The target is a single-strand binding protein from Actinomycetes.

Target sequence: MTIPTQMSLTGFIATAPQLTFGQNGVARLHTRVGVDQYRQETDGGWTKLDPTFHDLVMFHTRAERAYGRFQVGDQIIASGYVHEFERTRNGASEMREQFVAKRMGHDPDRTKYEIHRRQPDHTPEPPGPGATPPTLHAV

Starting minibinder sequence: MSAFERLVDESFKEAKENNYYVTFRVKDGDDEVTMTDLPNPNYDESFTVLEFIEHEFPSGSFTLEVEFRPA

A model of the two together, with the target as the first chain:
Amino acid sequence: MTIPTQMSLTGFIATAPQLTFGQNGVARLHTRVGVDQYRQETDGGWTKLDPTFHDLVMFHTRAERAYGRFQVGDQIIASGYVHEFERTRNGASEMREQFVAKRMGHDPDRTKYEIHRRQPDHTPEPPGPGATPPTLHAV
Amino acid sequence: MSAFERLVDESFKEAKENNYYVTFRVKDGDDEVTMTDLPNPNYDESFTVLEFIEHEFPSGSFTLEVEFRPA
Repeated sequence: MTIPTQMSLTGFIATAPQLTFGQNGVARLHTRVGVDQYRQETDGGWTKLDPTFHDLVMFHTRAERAYGRFQVGDQIIASGYVHEFERTRNGASEMREQFVAKRMGHDPDRTKYEIHRRQPDHTPEPPGPGATPPTLHAV
Repeated sequence: MSAFERLVDESFKEAKENNYYVTFRVKDGDDEVTMTDLPNPNYDESFTVLEFIEHEFPSGSFTLEVEFRPA
């Protein structure tokens, strides 16, 4: 049995994530991810190029959670695969692609954040006045 | 399950069983998308195709054609 791998995409959130729902009720998150580009020079140095930008989509509950957890400028690592397609509009064709993310996380090498770890045997405290119940997506 | 959802699901099942590439052609007027996949157990390509069509052709006024080719 081989290691079950996925592709990865590392970059930054370039557009505000958008959450939509299909007629079947399945959530879809869409954003664009910027990927910094570099060229190695003949003298061994590196030149930074303009970023490239790529469509990223997520589906289901993970998309709903990501909508609340990612914003423009966030540095991310996503795992999934590339979905390729050809689009023809008014007789003009182009090859397009989108990254279908199965997982997405903030990149700890590029972002400081706190991790709230589950503690064994911890009894949850009752919500205080004005506490909001866990949020579900809108119907 | 709608007829187009059933067609996509059955097409991926057929392609997986026979090791076929499957091509979907979706057309609404002058807007056409072609997607070709070889089913992969690590990805949910059927779901990706369904959600792509739902998002990019929300009016439901498209035609869908399916073609198979041996891998």

Nothing here has been measured in a lab: the structures and the changes in binding are all computed predictions.

## Step 1: Met35 in the second strand

What happens when we mutate the binder's methionine 35 to histidine? Predicted binding is weaker, so the starting design remains the baseline. Met35 rests against the target's His83 and Phe85. Histidine hydrogen-bonds to His83 and the target's Glu84 backbone but gives up Phe85, suggesting that the new polar contacts do not repay the lost nonpolar packing.

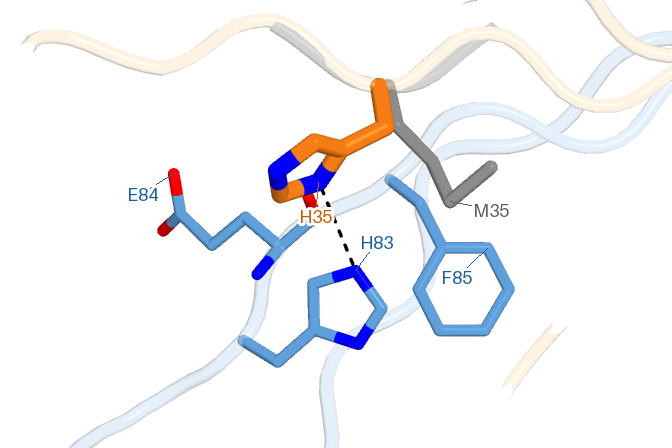
Methionine 35 to histidine, with the old side chain in gray, the new one in orange, and target His83, Glu84 and Phe85 in blue. The close-ups each come from a single predicted structure, whose polar contacts are dashed; the text follows the consensus of the predictions, so the two can differ.

## Step 2: Along the second helix

How does the binder fare with phenylalanine 47 to tyrosine, glutamate 51 to glycine and histidine 55 to asparagine? The modelled interaction gets weaker. In the baseline, Phe47 and Glu51 cover the target's Val26 and Phe59, while His55 hydrogen-bonds to its Arg28. The variant cannot be placed reliably on the target, so its contacts offer no explanation.

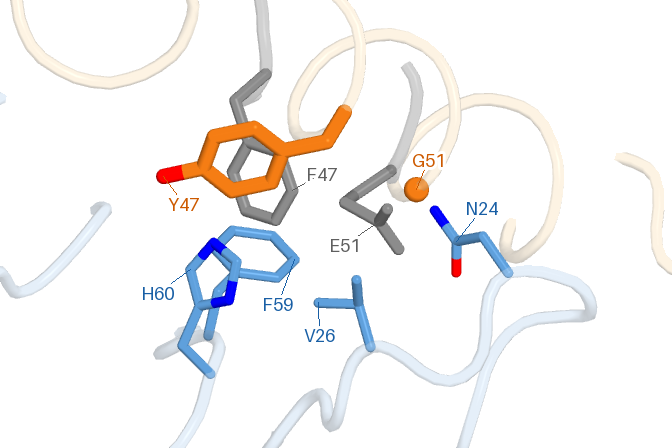
Phenylalanine 47 to tyrosine and glutamate 51 to glycine, overlaid on the baseline pose near target Asn24, Val26, Phe59 and His60.

## Step 3: A loop and two rings

What about asparagine 42 to threonine in the loop, with phenylalanine 47 to leucine and phenylalanine 52 to serine in the second helix? These mutations are expected to reduce affinity sharply. The original Phe47 meets target Val26, Phe59 and His60, and Phe52 meets target His83 and Phe85. Losing both rings plausibly removes much of the hydrophobic interface, though there is no dependable structure to confirm it.

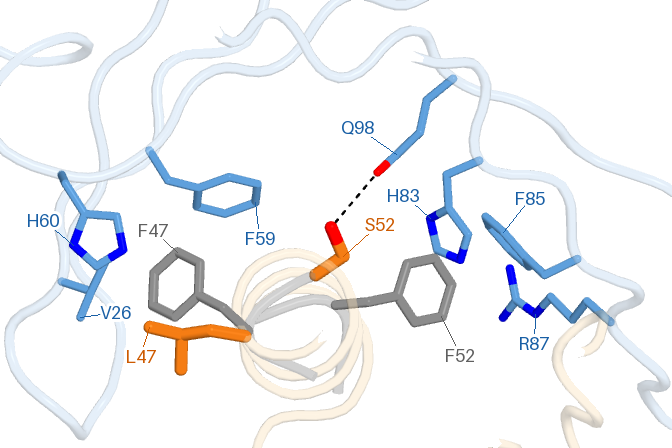
Phenylalanine 52 to serine and phenylalanine 47 to leucine, near target Val26, Phe59, His60, His83 and Phe85.

## Step 4: Both helices and the strand

Suppose we change glutamate 5 to histidine, methionine 35 to arginine and glutamate 54 to histidine? Predicted binding is far weaker. Glu5, in the first helix, has no lasting target contact, and Glu54, in the second, only grazes a target loop. That makes a charge at position 35, beside target His83 and Phe85, the natural suspect, but the mutations come together and the variant's placement is uncertain.

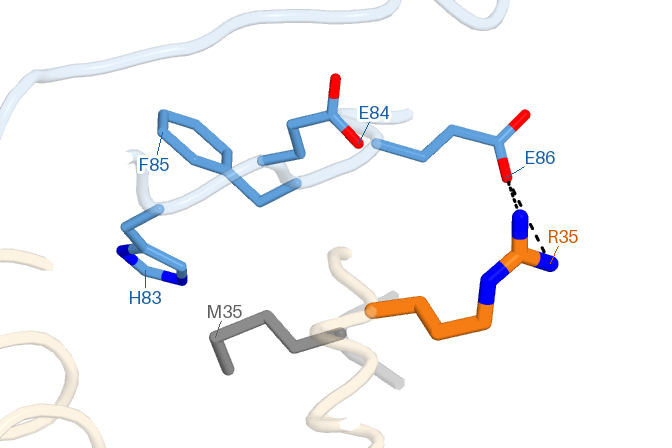
Methionine 35 to arginine, beside target His83, Glu84, Phe85 and Glu86.

## Step 5: Asp31 in the second strand

What does aspartate 31 to glycine do? It weakens the modelled interaction. Asp31 forms salt bridges with the target's Arg87 and Arg89, whereas glycine only brushes its Thr88 and Arg89. The binder's neighboring Asp30 also loses a backbone hydrogen bond to target Asn90, so Asp31 may both pair charges and steady this end of the strand.

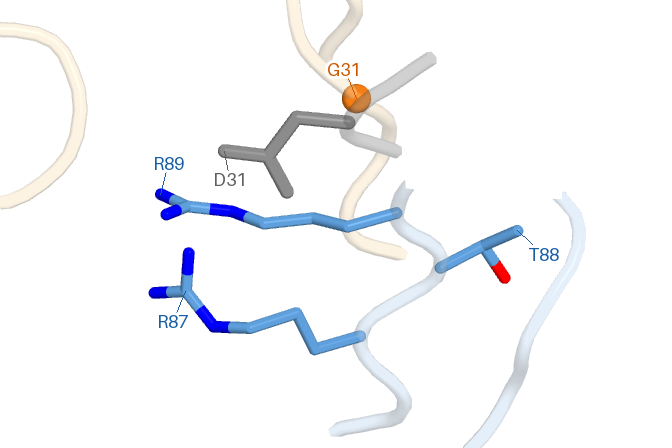
Aspartate 31 to glycine, with target Arg87, Thr88 and Arg89.

## Step 6: An acid at position 35

How does methionine 35 to glutamate compare? Affinity is expected to fall. Glutamate keeps the contacts with target His83 and Phe85 and adds a hydrogen bond to His83, so the contacts alone do not explain the result. One likely cost is stripping water from a charged group to fit it against those rings.

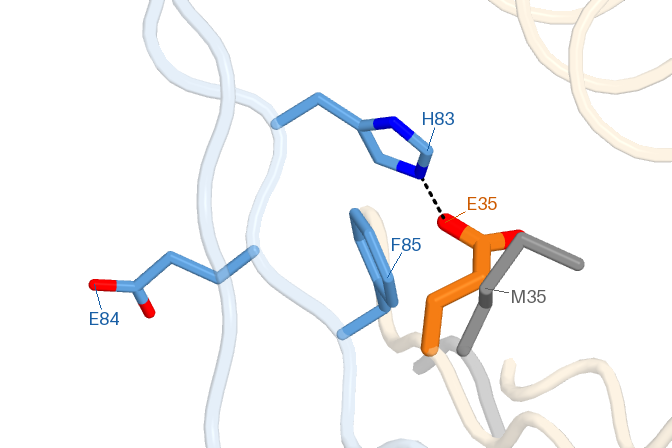
Methionine 35 to glutamate, with target His83, Glu84 and Phe85.

## Step 7: Phe52 on its own

What follows from phenylalanine 52 to leucine? Predicted binding is weaker. Phenylalanine spans the target's His83 and Phe85, while leucine reaches only Phe85. Although the binder's Asp31 and Glu32 gain contacts with target Arg87, the smaller side chain seems to leave too much uncovered.

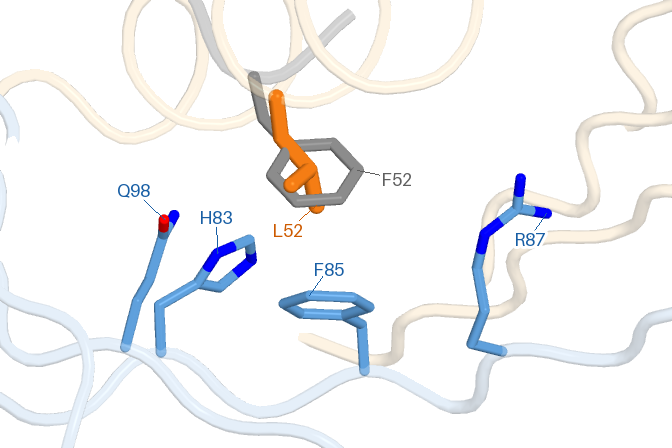
Phenylalanine 52 to leucine, among target His83, Phe85, Arg87 and Gln98.

## Step 8: An amide at position 51

And glutamate 51 to glutamine, in the second helix? The modelled interaction gets stronger, and this variant becomes the baseline. Both side chains lie against target Val26 and Phe59, but a neutral amide probably suits that nonpolar patch better than a charge. Elsewhere, the backbone of binder Asp44 gains a hydrogen bond to target Tyr81.

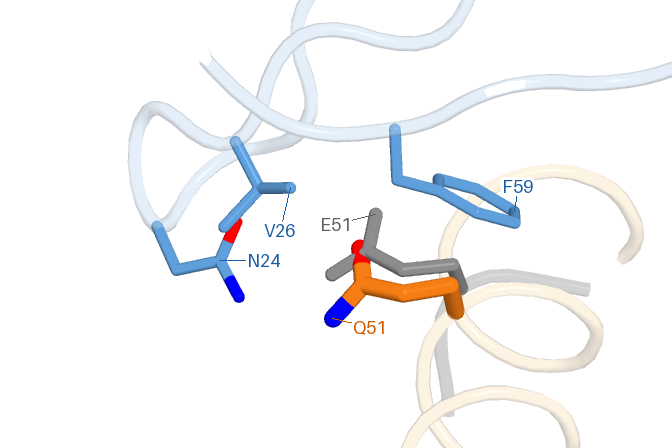
Glutamate 51 to glutamine, near target Asn24, Val26 and Phe59.

## Step 9: Strand, loop and helix

What comes of combining valine 33 to leucine, asparagine 42 to aspartate and glutamate 54 to tyrosine? The set is expected to reduce affinity. Leu33 keeps valine's target partners, Phe85 and Arg87, while Asp42 loses a faint contact with the target's N-terminal stretch. Tyr54 lies against target Gln23 and Asn24 without glutamate's hydrogen bond to the Gln23 backbone. Other contacts come and go, leaving no clear single cause.

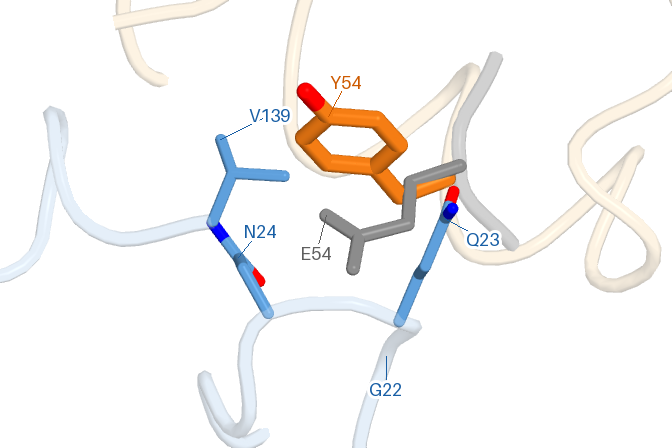
Glutamate 54 to tyrosine, with target Gly22, Gln23, Asn24 and Val139.

## Step 10: A ring at position 32

How does the second strand take glutamate 32 to phenylalanine? Binding is predicted to weaken. The backbone hydrogen bond to target Thr88 survives, and the ring adds packing against that residue. The contacts do not account for the decline, a reminder that touching more of the target need not help.

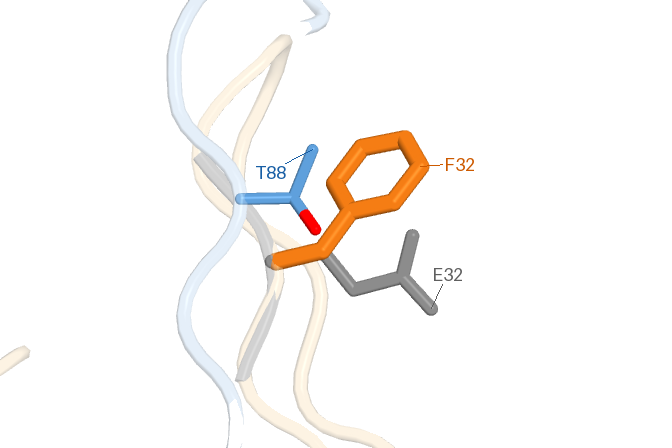
Glutamate 32 to phenylalanine, beside target Thr88.

## Step 11: Rearranging acids

What if we change valine 33 to glutamate, asparagine 42 to aspartate and glutamate 56 to aspartate? The modelled interaction gets much weaker. Glu33 still meets target Phe85 and Arg87, and Asp42 remains peripheral. In the second helix, the shorter Asp56 pairs with target Arg28 instead of Arg87. Binder Asp31 also loses its bridge to Arg87, and Asp30 lets go of target Asn90, so the combination appears to unravel the network around this arginine.

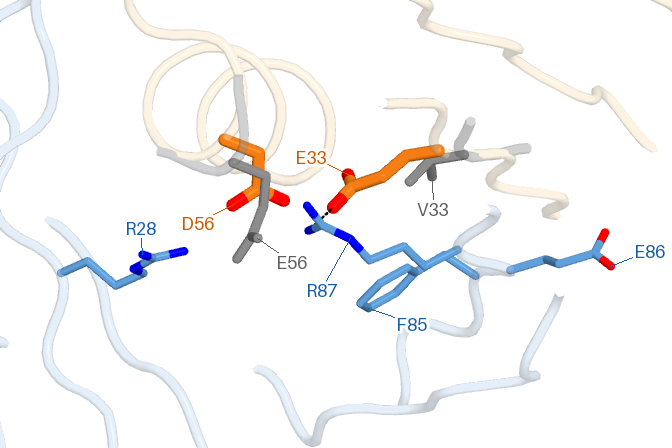
Valine 33 to glutamate and glutamate 56 to aspartate, with target Arg28, Phe85, Glu86 and Arg87.

## Step 12: Both ends of the second helix

Where do serine 46 to alanine, glutamate 54 to tyrosine and histidine 55 to arginine lead? To far weaker predicted binding. Ser46 has no stable target contact, but Glu54 hydrogen-bonds to the target's Gln23 backbone and His55 leans on its Thr20, Phe21 and Arg28. An arginine beside Arg28 could be repelled, although that is a guess without a trustworthy model of the complex.

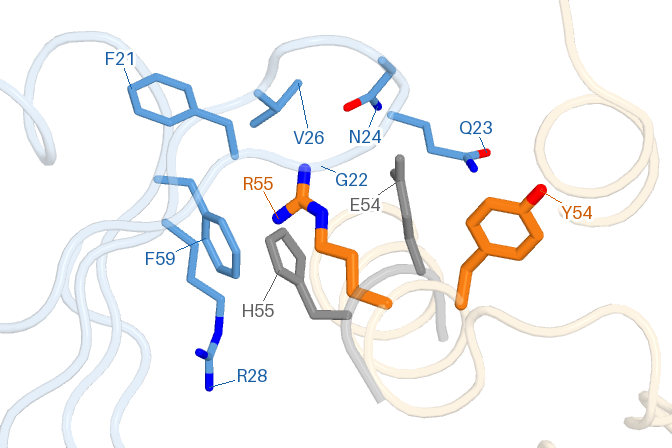
Histidine 55 to arginine and glutamate 54 to tyrosine, overlaid on the baseline pose near target Phe21, Gln23, Asn24 and Arg28.

## Step 13: An amide at position 56

What is the effect of glutamate 56 to glutamine? It is expected to reduce affinity greatly. The salt bridge to target Arg87 becomes an ordinary hydrogen bond, and binder Asp44 loses its bond to target Tyr81. The same swap helps at position 51, but here, facing an arginine, the negative charge appears to matter.

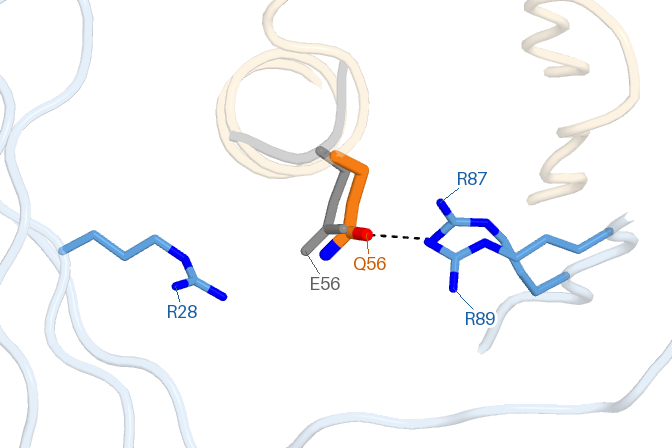
Glutamate 56 to glutamine, near target Arg28, Arg87 and Arg89.

## Step 14: Positions 46, 50 and 55

How about serine 46 to alanine, leucine 50 to isoleucine and histidine 55 to asparagine, all in the second helix? Predicted binding is stronger, and all three join Gln51 in the baseline. Positions 46 and 50 make no persistent target contact before or after. Asn55 keeps target Arg28 but leaves Thr20 and Phe21, while binder Glu54 loses contacts with the same stretch. These losses do not explain the gain. Alanine may stabilize the helix, but no mutation can be credited alone.

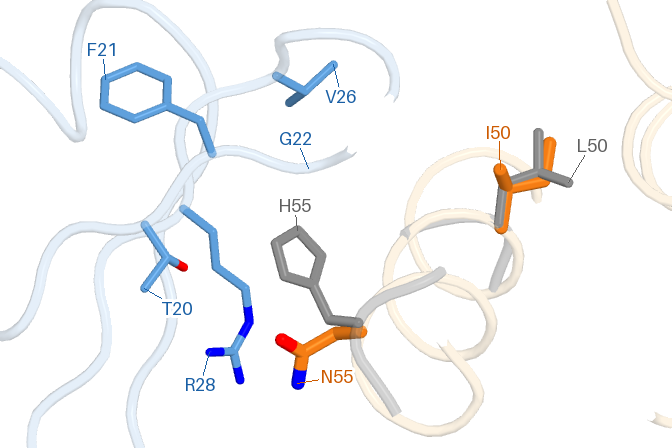
Histidine 55 to asparagine and leucine 50 to isoleucine, with target Thr20, Phe21, Gly22, Val26 and Arg28.

## Step 15: Larger side chains

What happens with methionine 35 to tyrosine, asparagine 42 to histidine and threonine 48 to tyrosine? The modelled interaction weakens considerably. Tyr35 adds a hydrogen bond to target His83, but His42 lacks asparagine's backbone bond to target Gln6. In the second helix, Tyr48 trades threonine's hydrogen bond to target Tyr81 for contacts with Phe59, Gln98 and Val100. Binder Gln51 and Phe52 lose target Val26 and His83 respectively, suggesting that the added bulk displaces existing packing.

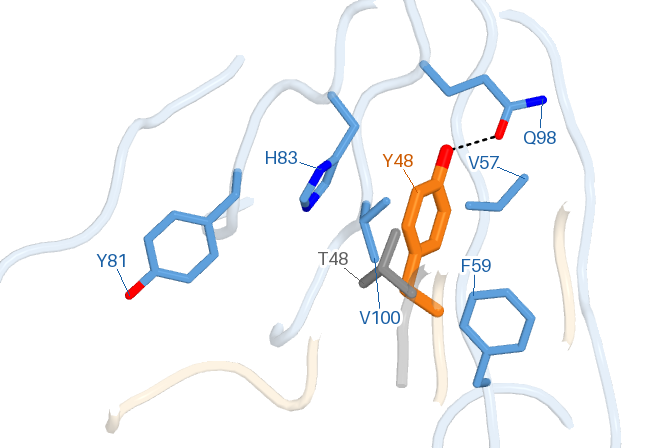
Threonine 48 to tyrosine, among target Phe59, Tyr81, His83, Gln98 and Val100.

## Step 16: An amide at position 52

How does the design respond to phenylalanine 52 to glutamine? Predicted binding drops steeply, and no convincing arrangement of the complex emerges. A polar amide is presumably a poor substitute for the broad ring that sits against target His83 and Phe85.

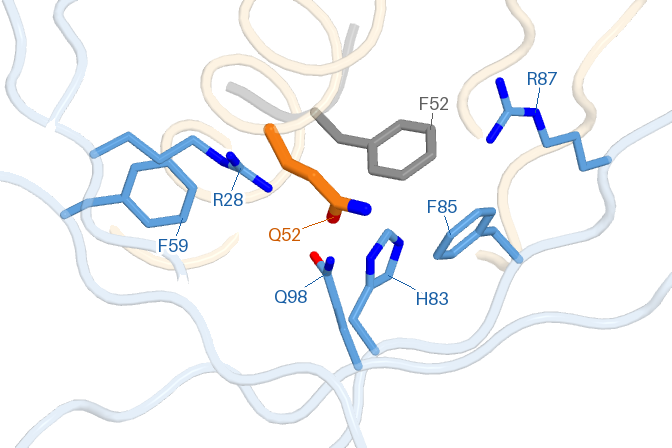
Phenylalanine 52 to glutamine, near target Phe59, His83, Phe85 and Arg87.

## Step 17: Positions 31, 43 and 51

What do aspartate 31 to tryptophan, tyrosine 43 to tryptophan and glutamine 51 to isoleucine do together? A large loss of affinity is expected. In the baseline, the loop's Tyr43 touches target Gln6 and Tyr81, and Gln51 touches target Val26 and Phe59. The new contacts are too uncertain to read, but tryptophan cannot form Asp31's salt bridges to target Arg87 and Arg89, which may contribute.

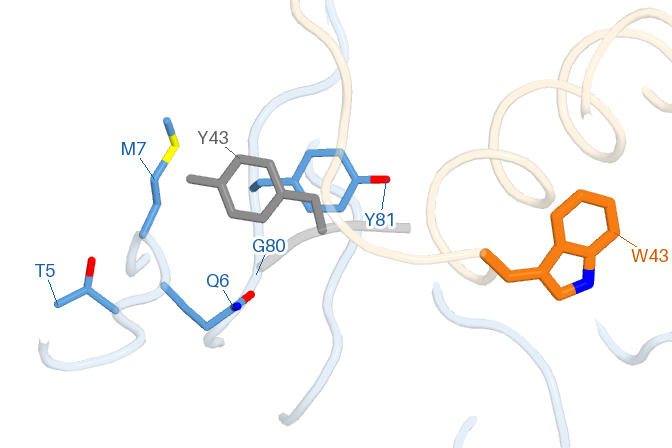
Tyrosine 43 to tryptophan, overlaid on the baseline pose near target Thr5, Gln6, Met7, Gly80 and Tyr81.

## Step 18: Leucine in a new context

What does phenylalanine 52 to leucine do on the current baseline? The modelled interaction gets far weaker. Leucine again keeps target Phe85 and loses His83, and this time binder Gln51 also slips off target Val26. A new hydrogen bond from binder Asp37 to His83 apparently cannot compensate.

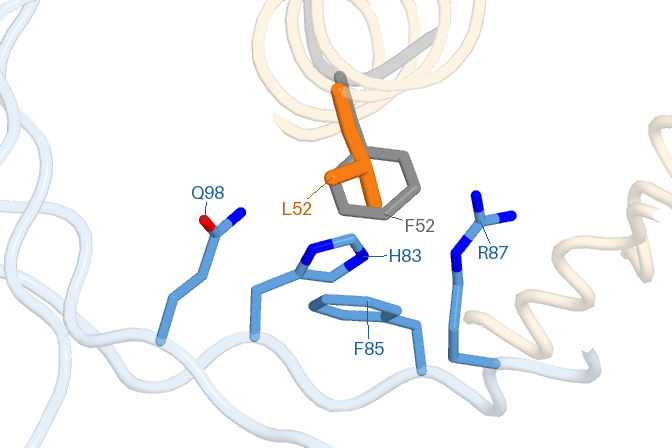
Phenylalanine 52 to leucine, with target His83, Phe85, Arg87 and Gln98.

## The resulting design

The best design comes from step 14 and carries serine 46 to alanine, leucine 50 to isoleucine, glutamate 51 to glutamine and histidine 55 to asparagine. Its predicted binding is far stronger than the starting design's, and its interface is modelled with confidence.

Final sequence: MSAFERLVDESFKEAKENNYYVTFRVKDGDDEVTMTDLPNPNYDEAFTVIQFIENEFPSGSFTLEVEFRPA

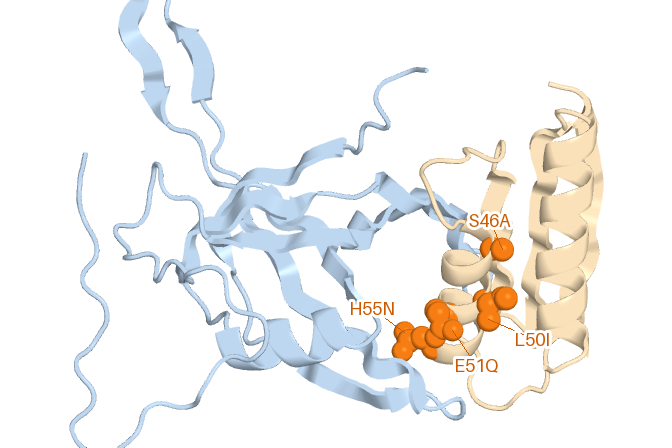
The final complex, with the target in pale blue, the binder in pale orange and the mutated side chains as orange spheres.

## What this target wants

The predictions favor a binder strand that pairs with the target's, with backbone hydrogen bonds from binder Asp30, Glu32 and Thr34 to target Asn90, Thr88 and Glu86. They also favor acids facing the target's arginines: Asp31 for Arg87 and Arg89, and Glu56 for Arg87.

Around target His83 and Phe85, the preferred binder residues are a flexible, nonpolar Met35 and an aromatic Phe52, with Val33 alongside. Binder Phe47 and a neutral Gln51 cover target Val26 and Phe59, while binder Tyr43, the Asp44 backbone and a small Thr48 engage target Tyr81. A neutral Asn55 is accommodated beside target Arg28, though it is never tested alone.

The predictions argue against removing the charge at binder position 31 or 56, replacing the ring at 52, adding one at 32, or putting polar or charged groups at 35, even when they bring an extra hydrogen bond.